The target is ClpS from Rhodobacterales, an adapter protein that delivers substrates to the ATP-dependent Clp protease. The binding site is mostly helical. One stretch presents a largely nonpolar surface, and another carries a cluster of charged and polar side chains. The binder is a nanobody of 126 residues.

Target sequence: MSETTVPPKVQTAPETKVRPERPHLYKVILLNDDYTPREFVVTVLMGIFRMTEAEALGVMLTAHRRGACVVAVFTREVAEMKAQQGTEAGQRKGYPLAFTTERED

Starting binder: QVQLQESGGGLVQAGGSLRLSCAASGSISNALELGWYRQAPGKEREFVAGILLIGTTNYADSVKGRFTISRDNAKNTVYLQMNSLKPEDTAVYYCAVDPLGGLSDPGGPGSGSTYWGQGTQVTVSS

Computed backbone of the complex, before any changes:
Amino acid sequence: MSETTVPPKVQTAPETKVRPERPHLYKVILLNDDYTPREFVVTVLMGIFRMTEAEALGVMLTAHRRGACVVAVFTREVAEMKAQQGTEAGQRKGYPLAFTTERED
Amino acid sequence: QVQLQESGGGLVQAGGSLRLSCAASGSISNALELGWYRQAPGKEREFVAGILLIGTTNYADSVKGRFTISRDNAKNTVYLQMNSLKPEDTAVYYCAVDPLGGLSDPGGPGSGSTYWGQGTQVTVSS
């Protein structure tokens, strides 16, 4: 079987067709910026996204190197809430810290 | 809901020291910032000190070098060590928890996200 036909990550009964009523999952993505202090990025990843310090450092460094890093995957409503919480935490400190969401397929 | 209980206030002579403690109940283990505000008679409540989850601290200019904030995440407790106390430090001190880290914002924390303690009186006599 081709790897290019992997179905969405949903918990469905085995059927011959995918039913559109199943929720899609959404990535939360950390965008790199040059102004938010490293310690604060790590704090947000640990507190809001429940990462260990090592995991948070890895994500932060990946975002720095690649411009962005996937942080987590949730249902749409949770992903949007978590992205907003992370971005708002930055806004309250005056940092351009940004988290976005993107549908996972 | 989170409940916060301050302790350690009291009367102390100028130049003395006090250590405030604030124990939290409920789910604050991942709160981004814990901290202290104070309110002196006739004044607005003001930020004193904050500590981020990872341990980074911030202080009001009036207390830098004299006060030290720390947190014990395992005990859900934040501390304020107050040294070289002055009469102008006389105030009710409030413990605060902000899940989104807004305690040190100059405009003050957002009212919907911040949890406040009952306050403990600190009185510094000359």
């Amino acid at each position: 079987m081709s790897e290019t036909t992997v179905p969405p990550k949903v918990q469905t009964a085995p059927e011959t067709k995918v039913r559109p009523e199943r929720p899609h999952l959404y990535k939360v993505i950390l965008l790199n910026d040059d102004y938010t202090p490293r310690e604060f990025v790590v704090t947000v990843l640990m507190g809001i996204f429940r990462m260990t310090e090592a995991e948070a450092l890895g994500v932060m460094l990946t975002a720095h190197r690649r411009g962005a890093c996937v942080v987590a995957v949730f249902t749409r409503e949770v992903a949007e809430m978590k992205a907003q919480q992370g971005t708002e935490a930055g806004q309250r400190k005056g940092y351009p810290l940004a988290f976005t969401t993107e549908r996972e397929d | 809901q989170v409940q916060l209980q301050e302790s350690g206030g009291g009367l102390v002579q100028a130049g003395g020291s006090l250590r405030l403690s604030c124990a939290a109940s409920g789910s604050i283990s991942n709160a981004l910032e814990l901290g202290w505000y104070r309110q002196a008679p006739g004044k607005e409540r003001e930020f004193v000190a904050g500590i981020l989850l990872i341990g980074t601290t911030n202080y009001a200019d009036s207390v830098k070098g004299r006060f030290t904030i720390s947190r014990d995440n395992a005990k859900n407790t934040v501390y304020l060590q107050m040294n070289s106390l002055k009469p102008e430090d006389t105030a009710v001190y409030y413990c605060a928890v902000d899940p989104l880290g807004g305690l040190s914002d100059p405009g003050g924390p957002g009212s919907g996200s911040t949890y406040w303690g009952q306050g403990t009186q600190v009185t510094v006599s000359s």

Residues are numbered sequentially along each chain, without an antibody numbering scheme. All structures and binding effects here are computed, and only experiments could confirm them.

The binder's CDR1 and CDR2 loops initially lie mainly along the target's V42 to R50 stretch, while CDR3 faces the target's E88, R92 and K93. Each variant is built from, and compared with, the running best, beginning with the starting design.

## Variant 1: D98S

The binder's D98, in CDR3, forms a salt bridge with the target's R92. Under the D98S variant, interaction with the target is predicted to be disfavoured, and the substitution is dropped. No reliable binding pose emerges. Serine is shorter and uncharged, so the likely cost is the lost pairing with arginine.

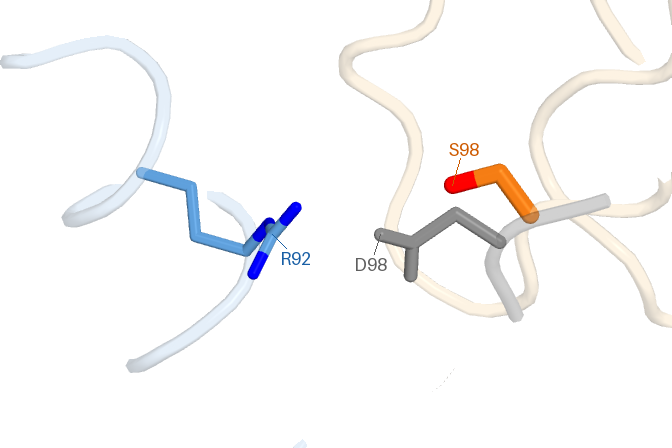
D98S beside the target's R92, with the old side chain gray, the new one orange and target residues blue. Throughout, dashed lines are the polar contacts of just the one model drawn; the discussion ignores those that don't recur across predictions.

## Variant 2: E33R

In CDR1, the binder's E33 makes a salt bridge with the target's K93. Once E33R is introduced, the modelled interaction weakens sharply, so glutamate stays. The binder's placement becomes uncertain. Reversing the charge probably turns attraction into repulsion beside a patch that is already positive.

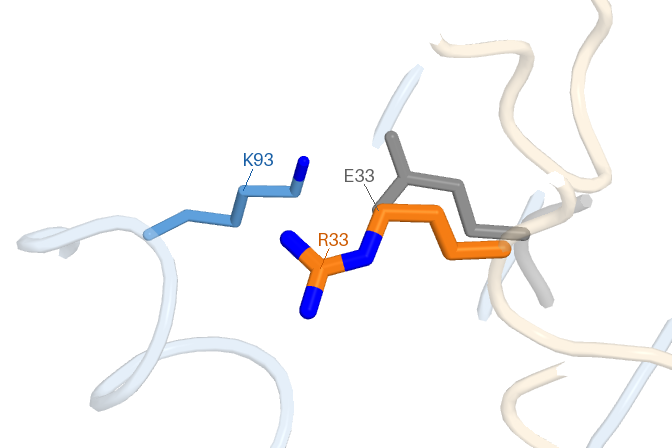
E33R laid onto the earlier design's pose, with the target's K93.

## Variant 3: G101V

The binder's G101, in CDR3, hydrogen bonds through its backbone to the target's K93. The predicted verdict on G101V is reduced binding, and glycine is retained. The variant has no dependable pose. Valine has the same backbone bonding groups, but its branched side chain may crowd the target or prevent a bend that glycine allows.

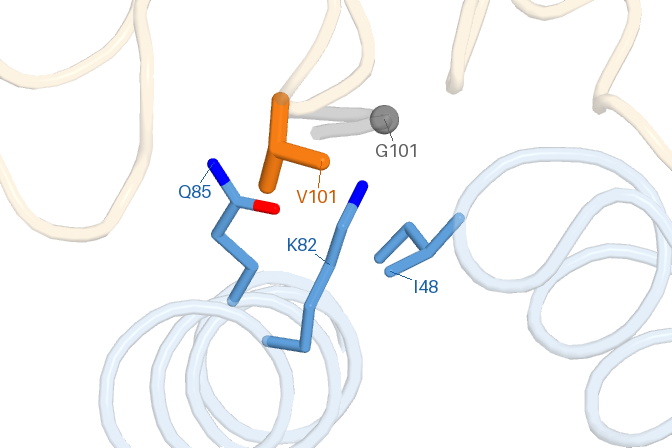
G101V laid onto the earlier design's pose, with the target's I48, K82 and Q85.

## Variant 4: G110Y

The binder's G110, further along CDR3, has no consistent contact with the target. Under G110Y, interaction is predicted to be strongly favoured, and this variant becomes the running best.

The new tyrosine lies against the target's R92, plausibly because an aromatic ring pairs well with arginine's flat, positive end. Other contacts adjust too. The binder's L100 reaches I48, its G101 backbone bonds to R92, and its D105 forms a salt bridge with K93. Meanwhile, the binder's E33 loses K93, its L32 loses G47, and its I54 loses V42. The gain may therefore reflect both the ring and this rearrangement.

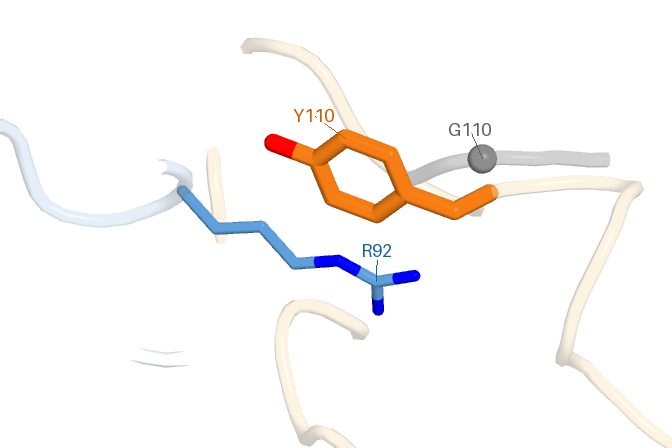
G110Y with the target's R92.

## Variant 5: D105S

The binder's D105, in CDR3, now rests against the target's K93 and forms a salt bridge with it. Once D105S is introduced, the computed interaction strengthens, giving a new running best that also carries Y110.

S105 hydrogen bonds to the backbone of the target's R92. The binder's E33 recovers its salt bridge with K93, and its L32 gains contact with G47 and I48. The two acidic residues may have been competing for one lysine, which would explain why giving up a salt bridge helps.

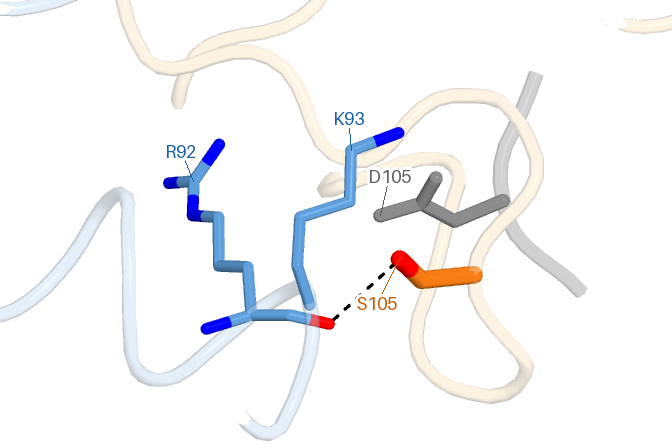
D105S with the target's R92 and K93.

## Variant 6: S113G

The binder's S113, late in CDR3, hydrogen bonds to the target's R92. The modelled verdict on S113G is reduced binding, so serine stays.

Glycine only grazes R92, and the backbone bond from the binder's G101 switches from R92 to K93. New contacts from the binder's L52 to F40 and from its L100 to A89 do not make up the difference. The serine hydroxyl probably helps position the arginine for its other partners.

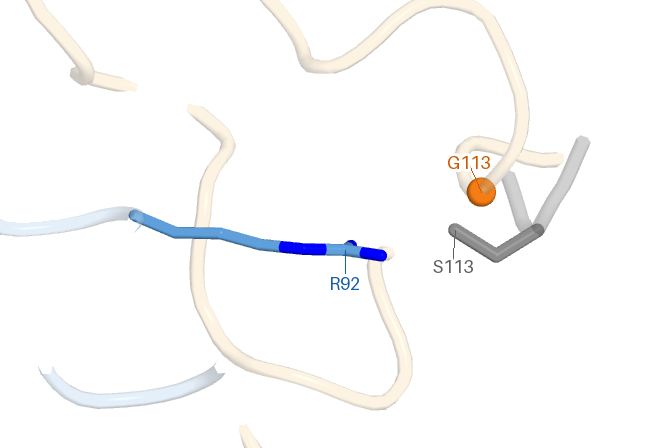
S113G with the target's R92.

## Variant 7: Y110A

The binder's Y110 lies against the target's R92. Under Y110A, interaction is expected to be disfavoured, and tyrosine is kept. Alanine scarcely reaches the arginine, and no other contact changes stand out. Since both glycine and alanine fare worse here, the large side chain itself seems to matter.

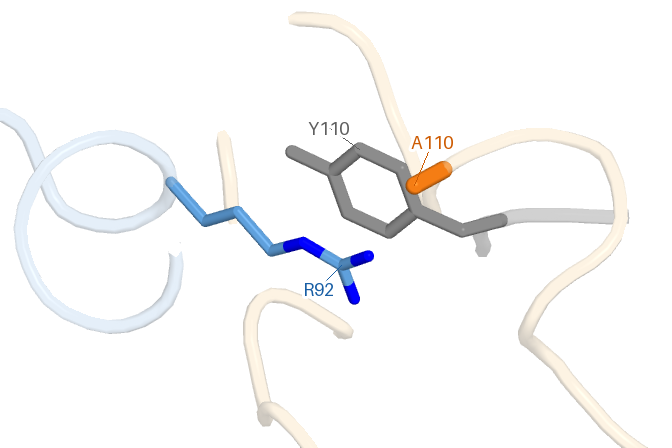
Y110A with the target's R92.

## Variant 8: L53E

In CDR2, the binder's L53 sits against the target's M46. Once L53E is introduced, the predicted interaction weakens greatly, and the substitution is discarded. No convincing pose is found. Glutamate likely gives up a nonpolar contact while placing a charge where methionine offers it no partner.

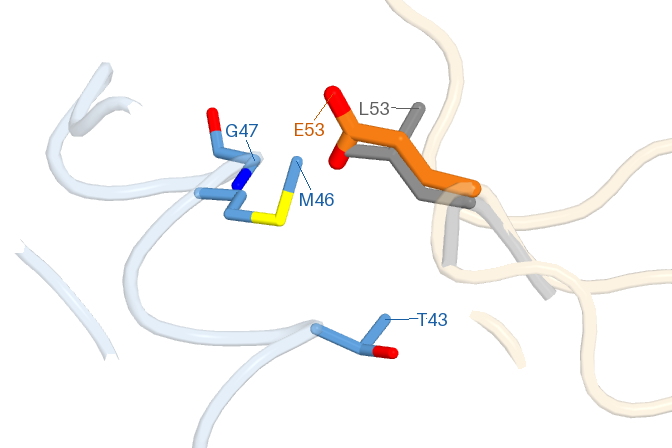
L53E laid onto the earlier design's pose, with the target's T43, M46 and G47.

## Variant 9: L100E

The binder's L100, in CDR3, touches the target's I48, Q85, E88 and R92, bridging both stretches of the site. The computed verdict on L100E is greatly reduced binding, so leucine remains.

Glutamate still touches R92 and adds a salt bridge to it, but also sits near the target's negative E88 and no longer contacts I48 or Q85. The binder's G101 loses its bond to R92, while its L52 picks up F40. Repulsion and lost packing probably outweigh the new charge pair.

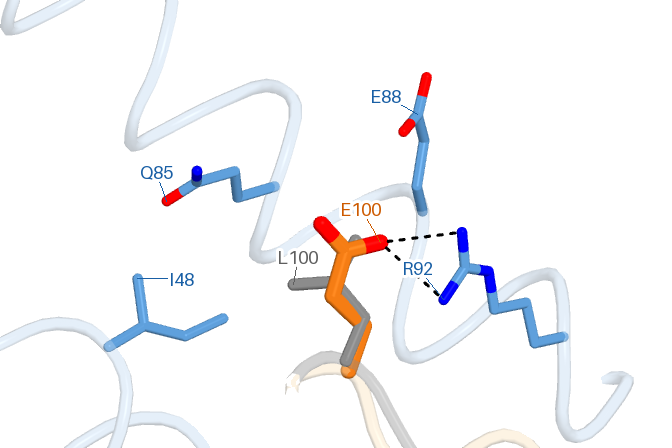
L100E with the target's I48, Q85, E88 and R92.

## Variant 10: D98E

The binder's D98 still forms its salt bridge with the target's R92. Under D98E, interaction is predicted to be strongly disfavoured, and aspartate stays. The pose is uncertain even though the charge is preserved. Taken with D98S, this suggests that the position needs both a negative charge and aspartate's shorter reach.

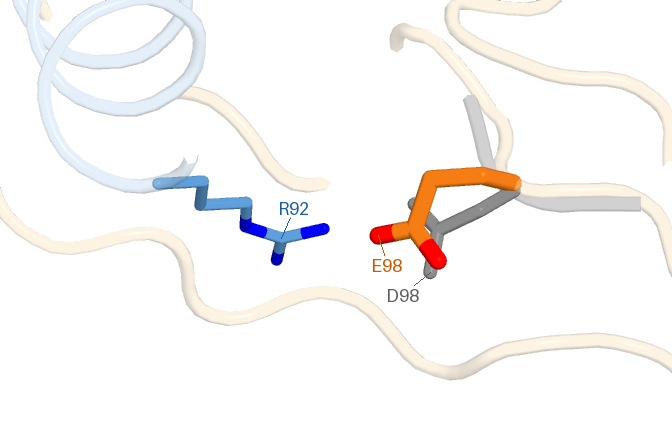
D98E laid onto the earlier design's pose, with the target's R92.

## Variant 11: I54F

In the running best, the binder's I54, in CDR2, contacts the target's V42. Once I54F is introduced, the modelled interaction weakens substantially, and isoleucine is retained. With no trustworthy pose, contacts cannot explain the loss. Both residues are nonpolar, so one possibility is that the larger, rigid ring fits poorly against the helix.

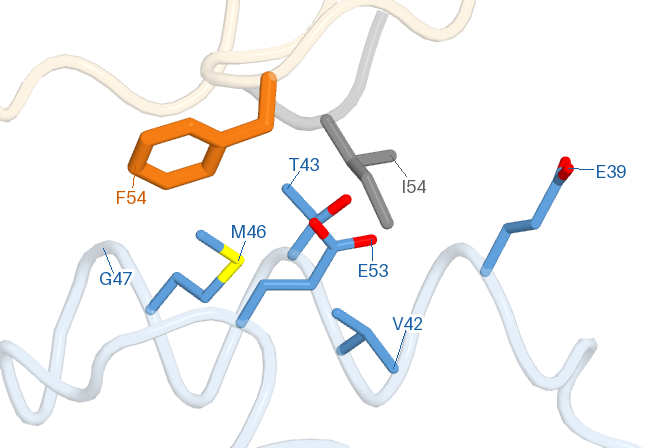
I54F with the target's E39, V42, T43, M46, G47 and E53.

## Variant 12: L53S

This substitution returns to the binder's L53, which rests on the target's M46. The predicted verdict on L53S is much reduced binding, and the running best stands. Again the binder cannot be placed reliably. Serine is neutral, so glutamate's charge cannot account for both losses here. The likely shared cause is removal of leucine's nonpolar surface.

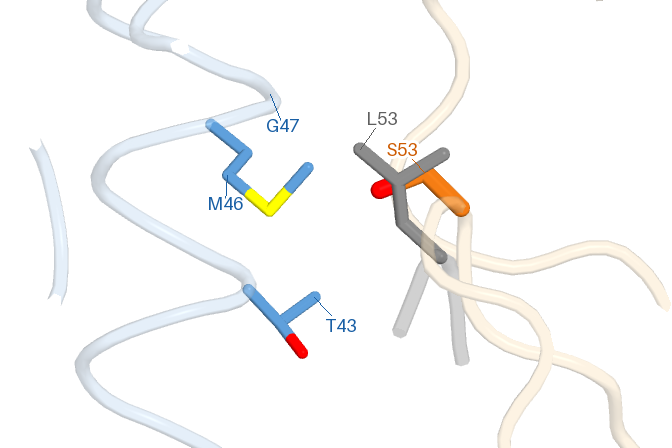
L53S with the target's T43, M46 and G47.

## Variant 13: G101Y

The backbone of the binder's G101 now hydrogen bonds to the target's R92. Under G101Y, interaction is expected to be heavily disfavoured, so glycine is kept. The model settles on no clear pose. Although tyrosine suits position 110, here the backbone itself approaches the target, and there may be no room for a ring.

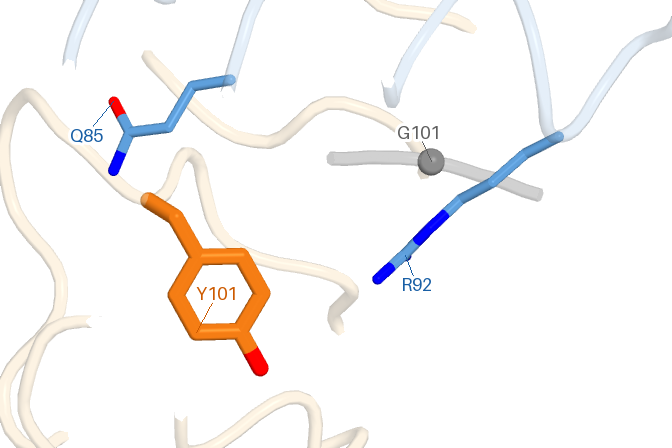
G101Y laid onto the earlier design's pose, with the target's Q85 and R92.

## Variant 14: G101L

This variant puts leucine at the binder's G101, whose backbone bonds to the target's R92. Once G101L is introduced, the computed interaction weakens sharply, and the substitution is set aside. The pose is again unresolved. Valine, tyrosine and leucine all fare worse despite their different shapes, which points to a need for glycine's small size or backbone freedom.

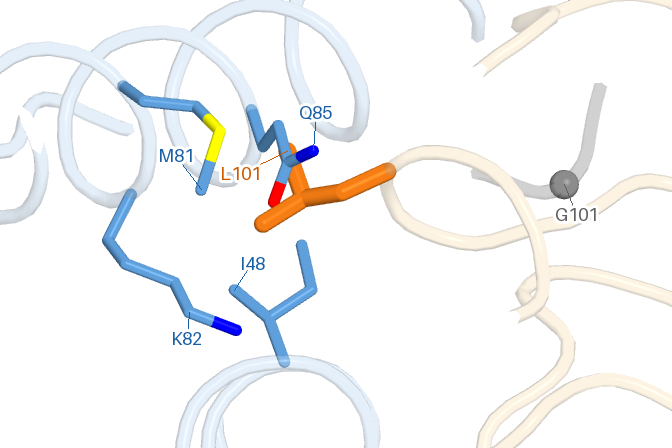
G101L laid onto the earlier design's pose, with the target's I48, M81, K82 and Q85.

## Variant 15: L100P

The binder's L100 spans the target's I48, Q85, E88 and R92. The modelled verdict on L100P is greatly reduced binding, and leucine stays.

The binder shifts, leaving proline only brushing G47 and I48. The binder's N30 loses G47, its L32 loses V44, and its G101 loses the bond to R92. In exchange, its L52 meets E39 and its D98 pairs with K93. Like glutamate, proline fails to reproduce leucine's packing, and its ring may also distort the loop.

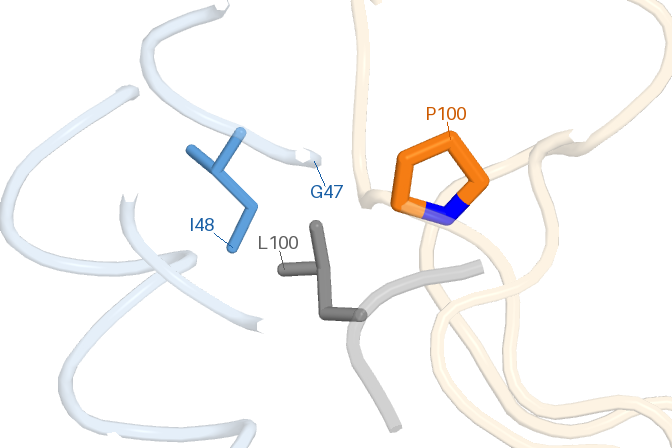
L100P with the target's G47 and I48, the old binder laid onto the new pose.

## Variant 16: S104G

The binder's S104, in CDR3, hydrogen bonds to the target's K93. Under S104G, interaction is predicted to be favoured, and the substitution is carried forward.

Glycine makes no lasting contact, but the backbone of the binder's neighbouring L103 now bonds to K93. Added flexibility may let the loop offer its backbone to the lysine in place of the serine.

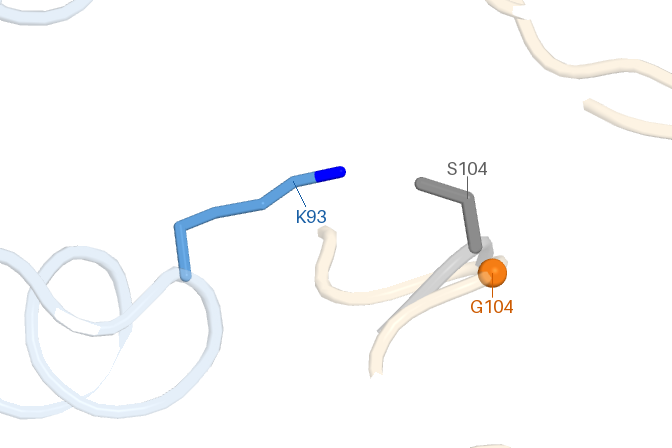
S104G with the target's K93.

## The resulting design

The overall best design is S104G+D105S+G110Y, with all three substitutions in CDR3. It is predicted to bind far better than the starting design, and its interface is modelled with confidence.

Final binder: QVQLQESGGGLVQAGGSLRLSCAASGSISNALELGWYRQAPGKEREFVAGILLIGTTNYADSVKGRFTISRDNAKNTVYLQMNSLKPEDTAVYYCAVDPLGGLGSPGGPYSGSTYWGQGTQVTVSS

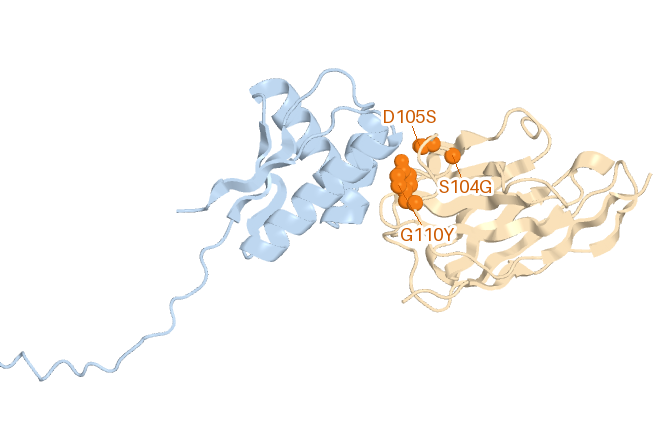
The whole final complex, with the target pale blue, the binder pale orange and the side chains that differ from the start as orange spheres.

## What this target wants from a binder

The predictions favour surrounding the target's R92 with complementary partners. The binder supplies a short acid at 98, an aromatic ring at 110, a hydroxyl at 113 and a bond from the G101 backbone, while S105 bonds to the arginine's backbone. The target's K93 appears best served by the binder's E33 and L103 backbone, with glycine at 104 and serine rather than aspartate at 105.

Along the nonpolar stretch, the predictions favour aliphatic side chains of moderate size. The binder's L53 covers M46, its I54 meets E39 and V42, and its L100 links I48 to Q85 and R92. Its L32 lies across T43, V44, G47 and I48, and its N30 touches G47, though neither position was varied.

The changes to avoid, according to these predictions, are a positive charge at binder position 33, a neutral or longer residue at 98, polar residues at 53, a bulky ring at 54, an acid or proline at 100, bulk at 101, and smaller residues at 110 or 113.